Residue changes in a designed minibinder for a helix-turn-helix protein

The target is a DNA-binding helix-turn-helix protein from Dialister micraerophilus, and the sequence shown may be only one domain of it. The binder is an 87-residue minibinder.

Target sequence: MNKKSISVEKTDAVEYMRSFLTEEEKTVLDFQTKLICQFIEARKKQGISQRKLAELTEMKQPSIAKIEKEVTCPQINTLIKLLLPLGKTLAVVPIEK

Starting binder sequence: QSLRERLMNRLADLGEAVREYYESDEDDEEAEDRFRLGIRQFLQVFAQLPNERKDEIEEYLRAIAEAESPEEILDVIEALYERLANQ

Predicted starting complex, target first:
Amino acid sequence: MNKKSISVEKTDAVEYMRSFLTEEEKTVLDFQTKLICQFIEARKKQGISQRKLAELTEMKQPSIAKIEKEVTCPQINTLIKLLLPLGKTLAVVPIEK
Amino acid sequence: QSLRERLMNRLADLGEAVREYYESDEDDEEAEDRFRLGIRQFLQVFAQLPNERKDEIEEYLRAIAEAESPEEILDVIEALYERLANQ
């Protein structure tokens, strides 16, 4: 187990906090953030409100709001249901290096 | 829950995790796991904050990064928690 020095260098504060995470944990954090941002952008680009999307998907508007604020981690089937009215889907893609 | 309340809850969890991590033996994988979970959950809420709030809180995060002891880290966490509680 490796406990980092508490203070030796001046660094970006957020990057310092991230440095305690494993590469897997950082990847998951970044993926979730990116996915939610892409969802929000797709919805807004089509001019669809959270309330309208809730009507189209038969979901409650507060549930959509919680997903967009990353309060809950939605299941894959929920994500696909939300993405269908937006003309979007999910795919497995190569990791770019 | 509001973003402020969620952030306060994550700070309380993070403070407990920090204390456990630095008080534990180097072999304590559960303390390390809880420490990293606390950091990840805090960063998830932090990412959702408006830019003005992020800038305000980054000062506290910088103080954490520059801290020279676990006690200083915990003091900064408590100060931020109290600042949010007084809003």
């Amino acid at each position: 187990m490796n406990k980092k020095s508490i203070s030796v260098e001046k660094t970006d504060a957020v990057e310092y906090m991230r440095s305690f995470l494993t590469e897997e944990e950082k990847t998951v954090l970044d993926f979730q953030t990116k996915l939610i941002c892409q969802f929000i952008e797709a919805r807004k680009k089509q001019g669809i409100s959270q309330r309208k999307l809730a009507e189209l998907t038969e979901m409650k508007q507060p549930s959509i709001a919680k997903i967009e604020k990353e309060v809950t981690c939605p299941q894959i089937n929920t994500l696909i249901k939300l993405l269908l009215p937006l003309g979007k889907t999910l795919a497995v893609v190569p990791i770019e290096k | 829950q509001s973003l402020r309340e969620r952030l306060m809850n994550r700070l309380a969890d993070l403070g407990e995790a920090v204390r456990e991590y630095y008080e534990s033996d180097e072999d304590d994988e559960e303390a390390e796991d809880r420490f990293r979970l606390g950091i990840r959950q805090f960063l998830q809420v932090f990412a959702q904050l408006p830019n003005e709030r992020k800038d305000e809180i980054e000062e506290y995060l910088r103080a954490i990064a520059e801290a020279e002891s676990p006690e200083e880290i915990l003091d900064v966490i408590e100060a931020l928690y109290e600042r949010l509680a007084n809003q």

No laboratory measurements inform this account; the structures and the effects on binding are all computed predictions.

The first variant carries two changes to the starting design, Arg40→Met and Leu61→Phe. In comparison to the parent, it shows a predicted gain in affinity for the target, and both changes are carried forward. Position 40, on the binder's second helix, goes from slight contact with target residues Leu21, Glu25 and Leu29 to firmer contact with Leu21 and Leu29. Position 61, on the third helix, goes from grazing Ala13 and Val14 to a fuller contact with both and with Met17. More nonpolar surface against nonpolar residues probably helps, but the two changes are not separated here.

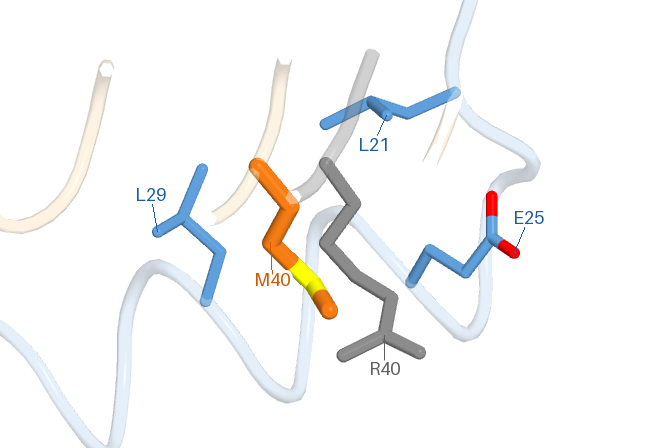
Close-up of Arg40→Met, with the old side chain in gray, the new one in orange and target residues Leu21, Glu25 and Leu29 in blue. In every panel, a dashed line is a polar contact in that particular model; the discussion ignores those that don't recur across predictions.

The next variant combines Arg6→Asn on the first helix with Leu43→Gln on the second. The pair seems to hurt badly, with a large predicted loss of binding, and the parent stands. In the parent, the Arg6 side chain hydrogen-bonds to the backbone of target Lys69, while Leu43 sits against Met17, Arg18 and Leu29. The variant has no reliably predicted placement on the target, so its new contacts cannot be read. A polar amide facing Met17 and Leu29 is a plausible problem, but this variant alone cannot assign the blame.

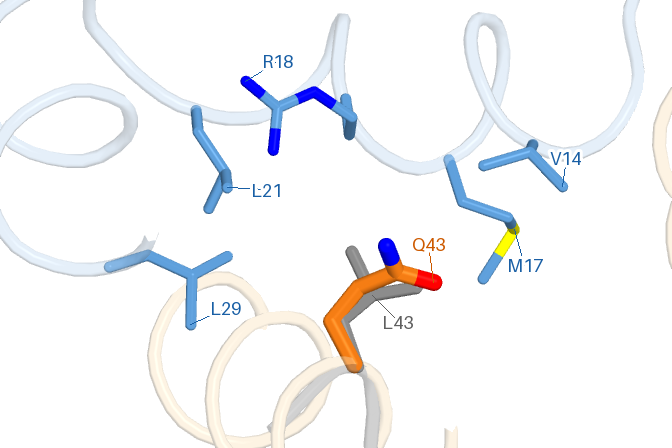
Close-up of Leu43→Gln, with target residues Val14, Met17, Arg18, Leu21 and Leu29.

Gln1→Gly alters the loop at the start of the binder. The change is best called neutral for predicted binding, and the parent is kept. Gln1 makes only a marginal contact with target Lys69, and Gly1 makes no steady one. So little contact is at stake that its loss would be expected to matter little.

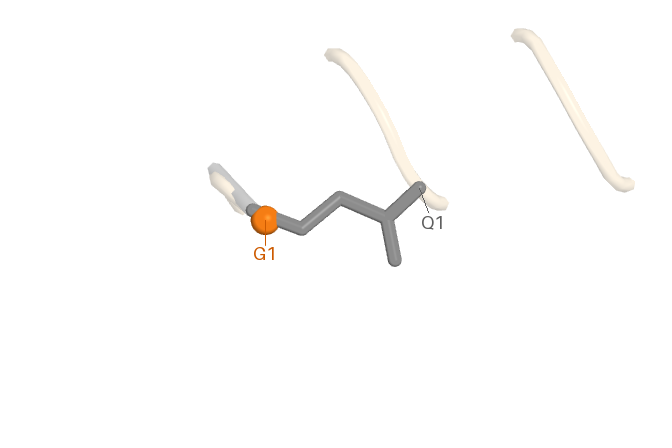
Close-up of Gln1→Gly, with the old binder laid onto the new pose and no target residue close enough to be drawn.

Arg36→Trp falls in the middle of the binder's second helix. The variant is predicted to lose a great deal of affinity for the target, so Arg36 stays. In the parent, Arg36 forms a salt bridge with target Glu25 and also lies against Phe20 and Leu21. The model finds no trustworthy placement for the Trp36 variant. The likely reason is that Trp, though large and aromatic, has no positive charge to offer Glu25.

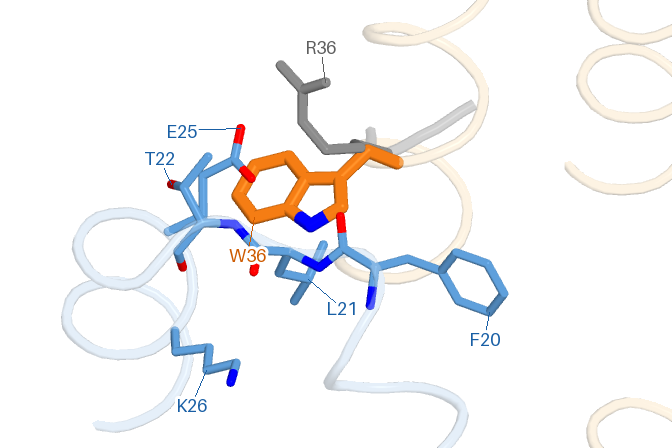
Close-up of Arg36→Trp, with the variant laid onto the earlier design's pose and target residues Phe20, Leu21, Thr22, Glu25 and Lys26.

Arg36→Phe puts a smaller aromatic ring at the same position. With this change applied, binding to the target is presumably much reduced, and the parent is again retained. The same salt bridge to Glu25 and the same neighbors, Phe20 and Leu21, are at stake, and again the variant's pose is too uncertain to interpret. Since Phe is also uncharged, the inference drawn from Trp36 holds here: nonpolar contact does not seem to replace the charge pairing.

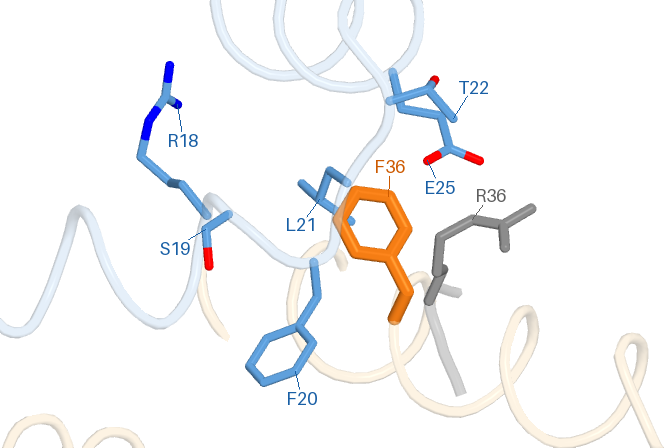
Close-up of Arg36→Phe, with the variant laid onto the earlier design's pose and target residues Arg18, Ser19, Phe20, Leu21, Thr22 and Glu25.

Leu43→Glu returns to the second-helix position that faces Met17, Arg18 and Leu29, this time as a single change. Predicted binding by the variant trails that of the parent by a wide margin, and Leu43 is kept. No dependable pose emerges for Glu43. A charged side chain probably suits the nonpolar Met17 and Leu29 poorly, and the nearby positive charge of Arg18 evidently does not make up for it. This result also makes Leu43→Gln a likely contributor to the earlier paired loss, without clearing Arg6→Asn.

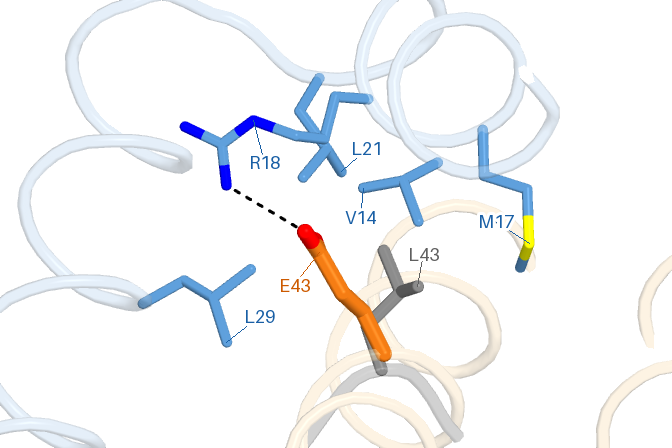
Close-up of Leu43→Glu, with target residues Val14, Met17, Arg18, Leu21 and Leu29.

Gln48→Phe lies near the end of the second helix. In comparison to the parent, the variant shows a predicted gain in affinity for the target, and Phe48 is carried forward. Gln48 has only light contact with target Glu68 and Glu70; Phe48 reaches Thr33, Ile36 and Cys37 while still touching Glu70. An aromatic side chain is probably a better match than an amide for this largely nonpolar patch. The predicted pose also shifts, so the gain may not come wholly from this side chain.

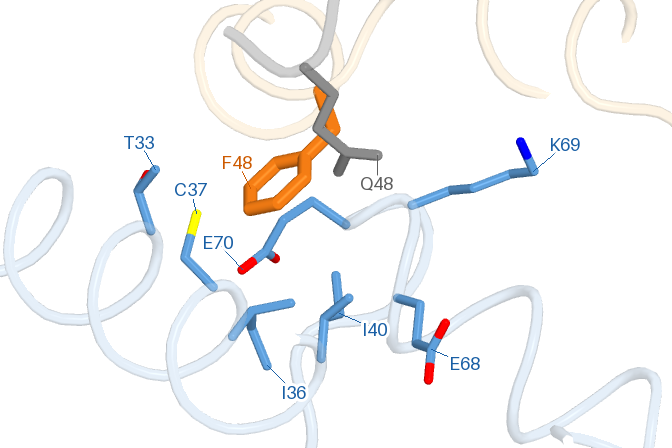
Close-up of Gln48→Phe, with target residues Thr33, Ile36, Cys37, Ile40, Glu68, Lys69 and Glu70.

Glu68→Arg reverses a charge in a binder loop. The change seems to do nothing to predicted binding, and the parent stays as it was. Neither Glu68 nor Arg68 of the binder holds a steady contact with the target. Even a full charge reversal would be expected to count for little where the side chain does not engage the partner.

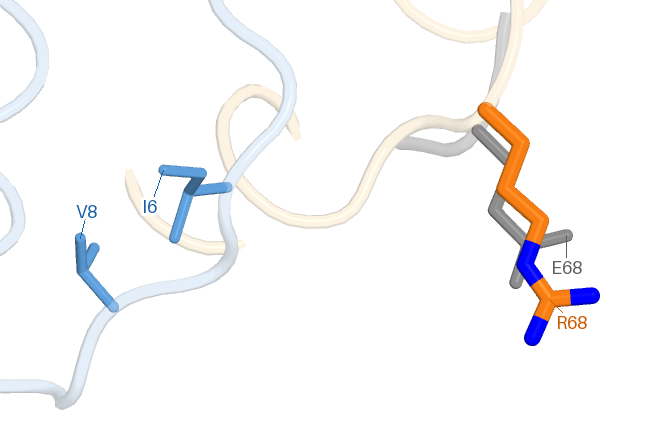
Close-up of Glu68→Arg, with target residues Ile6 and Val8.

Met40→Ser shortens a second-helix side chain introduced in the first variant. It is best called neutral for predicted binding, and Met40 is retained. Met40 touches Leu21, Glu25, Val28 and Leu29 of the target, whereas Ser40 keeps only Leu21. The loss of contact is visible but carries no predicted penalty, which suggests that this position contributes little on its own.

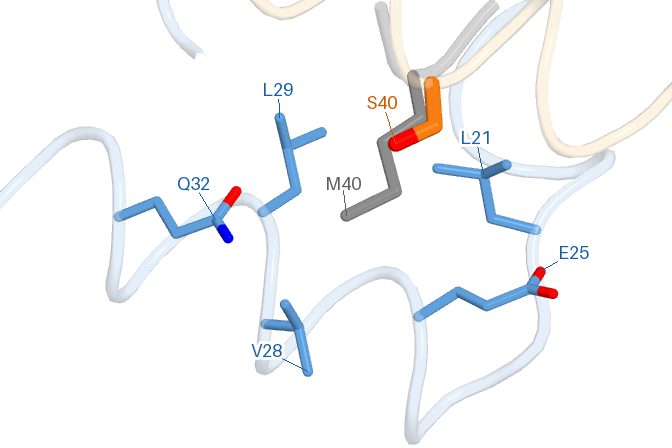
Close-up of Met40→Ser, with target residues Leu21, Glu25, Val28, Leu29 and Gln32.

Arg6→Tyr alters the first helix. The variant is predicted to keep the affinity of the parent, and Arg6 remains. In the current parent, Arg6 lies close to target Lys66, which has the same charge. Tyr6 removes that clash of charges, contacts Val71 and hydrogen-bonds through its side chain to the Val71 backbone. The contacts look more favorable, yet they do not translate into a predicted gain, and nothing in them explains why.

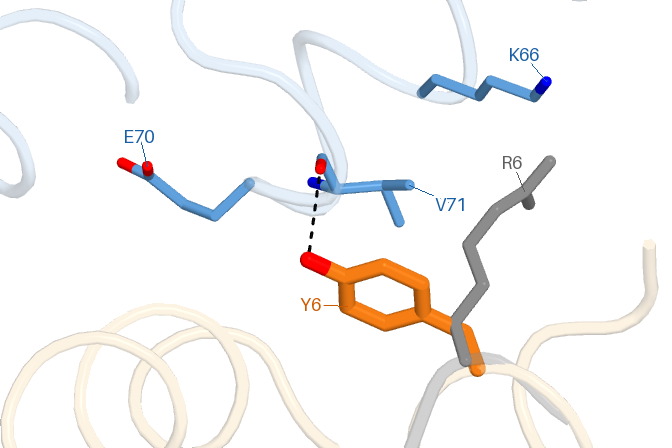
Close-up of Arg6→Tyr, with target residues Lys66, Glu70 and Val71.

The next variant pairs Phe48→Leu on the second helix with Phe61→Gln on the third. With both applied, binding to the target is presumably reduced, and the two Phe residues stay. Leu48 retains only faint contact with Cys37 and Glu68, where Phe48 had met Thr33, Ile36, Cys37 and Glu70. Gln61 keeps Met17 but gives up Ala13 and Val14. Less nonpolar contact at both sites is the probable cause, though the share owed to each is unknown.

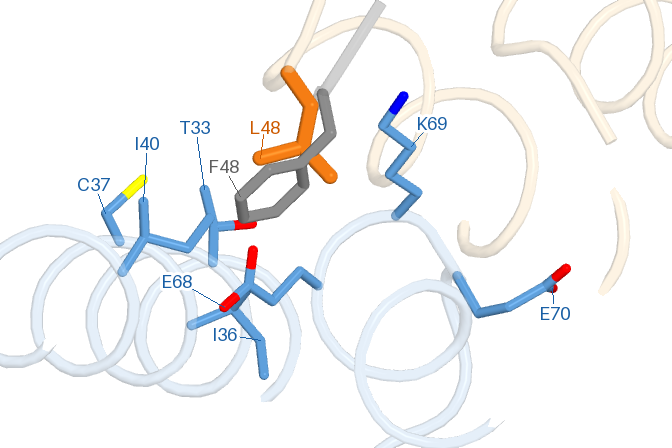
Close-up of Phe48→Leu, with target residues Thr33, Ile36, Cys37, Ile40, Glu68, Lys69 and Glu70.

Arg6→Val places a small nonpolar side chain on the first helix. Predicted binding by the variant surpasses that of the parent, and Val6 is carried forward. The like-charged approach to target Lys66 disappears, and Val6 rests against Glu70 instead. Relief of repulsion may contribute, but Tyr6 also removed the charge without a gain, so the contacts do not fully explain the advantage of Val.

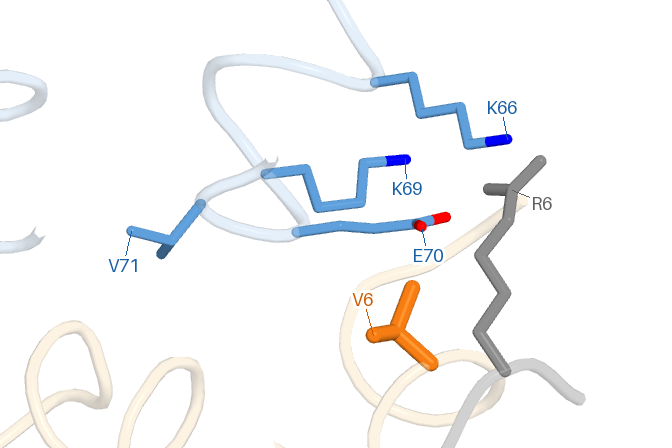
Close-up of Arg6→Val, with target residues Lys66, Lys69, Glu70 and Val71.

Ile64→Val trims a nonpolar side chain on the third helix. In comparison to the parent, the variant shows no predicted change in affinity for the target, and Ile64 is kept. Both side chains sit against target Met17. The two are alike in character and close in size, which probably accounts for the similar result.

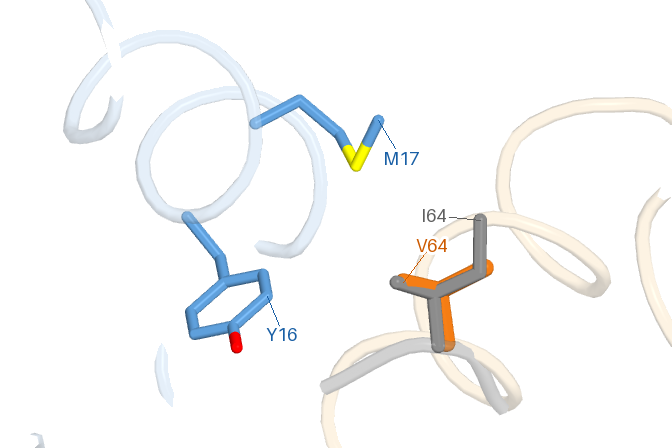
Close-up of Ile64→Val, with target residues Tyr16 and Met17.

Phe46→Tyr adds a hydroxyl group to an aromatic side chain on the second helix. The change seems to do nothing to predicted binding, and Phe46 stays. Phe46 and Tyr46 both contact target Val14. The preserved aromatic ring is the likely reason the swap is tolerated.

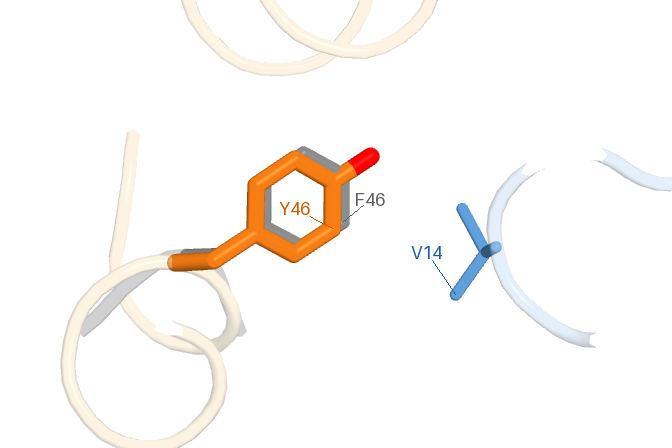
Close-up of Phe46→Tyr, with target residue Val14.

Met40→Arg restores the starting residue at position 40 within the improved parent. It is best called neutral for predicted binding, and Met40 remains. Arg40 keeps contact with Leu21 and Leu29 but not with Glu25. Together with the Ser40 result, this suggests a permissive position, and it hints that Phe61 supplied much of the first variant's gain, although the surrounding design has changed since then.

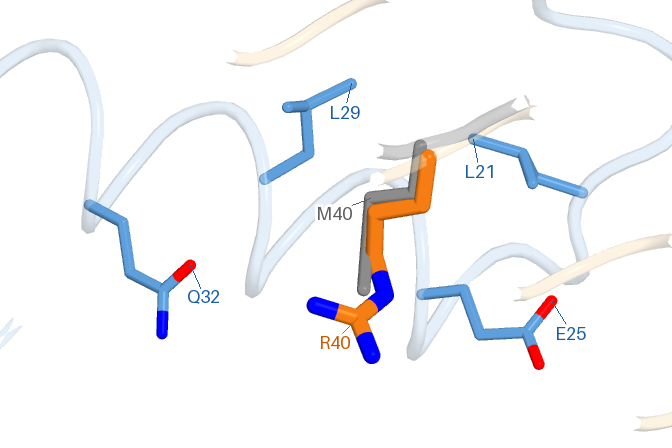
Close-up of Met40→Arg, with target residues Leu21, Glu25, Leu29 and Gln32.

Phe46→Ala and Phe48→Trp are made together on the second helix. The variant is predicted to lose much of its affinity for the target, and both Phe residues are retained. Ala46 has no steady contact, so the one with Val14 is gone. Trp48 still meets Ile36, Cys37 and Val71 and adds Ile40, but loses Thr33. Contacts from Glu58 to Val14 and from Ile64 to Met17 vanish as well. The loss of the ring at position 46 is a reasonable suspect, but the pairing leaves Trp48 neither blamed nor cleared.

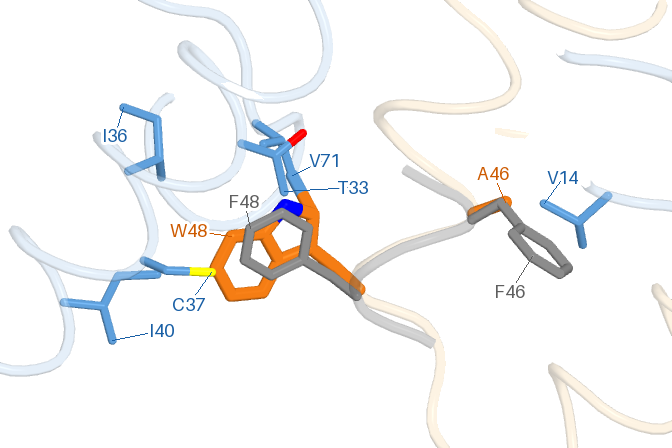
Close-up of Phe46→Ala and Phe48→Trp, with target residues Val14, Thr33, Ile36, Cys37, Ile40 and Val71.

Ser24→Ala removes a hydroxyl group from the loop after the first helix. With this change applied, binding to the target is presumably maintained, and Ser24 stays. Ser24 hydrogen-bonds to target Lys3 through its backbone and its side chain; Ala24 has no steady contact, and the nearby contact between Tyr21 and Lys3 is lost too. These polar contacts appear to add little to predicted binding.

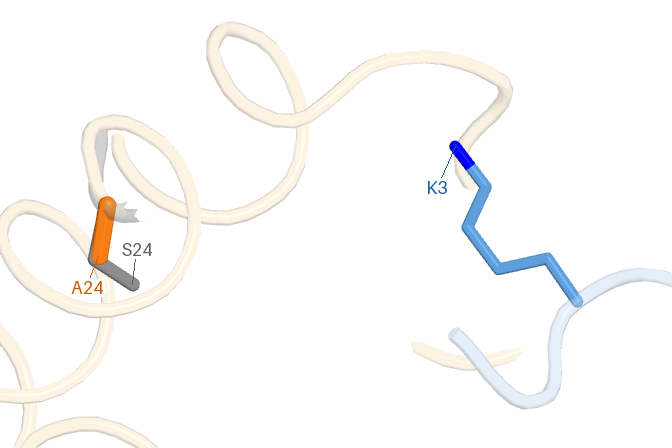
Close-up of Ser24→Ala, with target residue Lys3.

Gln44→Leu exchanges an amide for a nonpolar side chain on the second helix. Predicted binding by the variant surpasses that of the parent, and Leu44 is carried forward. Gln44 lies against Leu29 and hydrogen-bonds to Gln32. Leu44 keeps both neighbors, without the hydrogen bond, and adds Thr33, Ile36 and Val71. The wider nonpolar contact probably outweighs the lost bond.

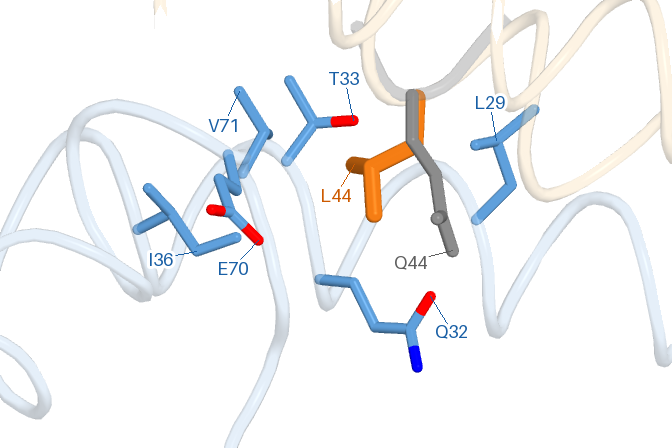
Close-up of Gln44→Leu, with target residues Leu29, Gln32, Thr33, Ile36, Glu70 and Val71.

This last variant is the best design overall, and its predicted affinity is far better than that of the starting design. It carries Arg6→Val, Arg40→Met, Gln44→Leu, Gln48→Phe and Leu61→Phe.

Final binder sequence: QSLREVLMNRLADLGEAVREYYESDEDDEEAEDRFRLGIMQFLLVFAFLPNERKDEIEEYFRAIAEAESPEEILDVIEALYERLANQ

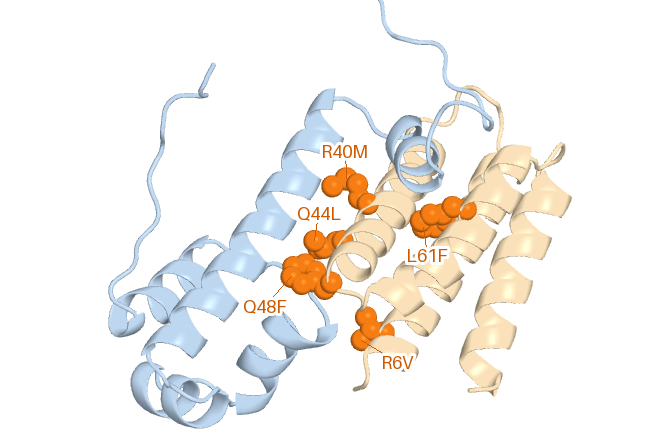
The whole final complex, with the target in pale blue, the binder in pale orange and the side chains that differ from the start as orange spheres.

Taken together, the predictions favor a binder whose second helix presents a nonpolar face broken by one well-placed positive charge. Leu43 should stay nonpolar against Met17 and Leu29; Glu there is strongly disfavored, and Gln probably is too. Leu44 and Phe48 suit the patch around Thr33, Ile36 and Val71, where the original amides do less well. Arg36 is best kept to pair with Glu25, since neither aromatic replacement is tolerated. An aromatic residue at position 46 looks advisable, with Phe and Tyr equivalent, while Ala is suspect but was tested only alongside Trp48. Phe61 on the third helix is favored against Ala13, Val14 and Met17, though it was never tested alone. At position 6, Val is preferred over Arg and Tyr for reasons only partly clear. Positions 1, 24, 40, 64 and 68 tolerate the changes tried, so they offer little to gain from those swaps. The main things to avoid are polar or charged groups facing the nonpolar patches and the loss of the charge opposite Glu25.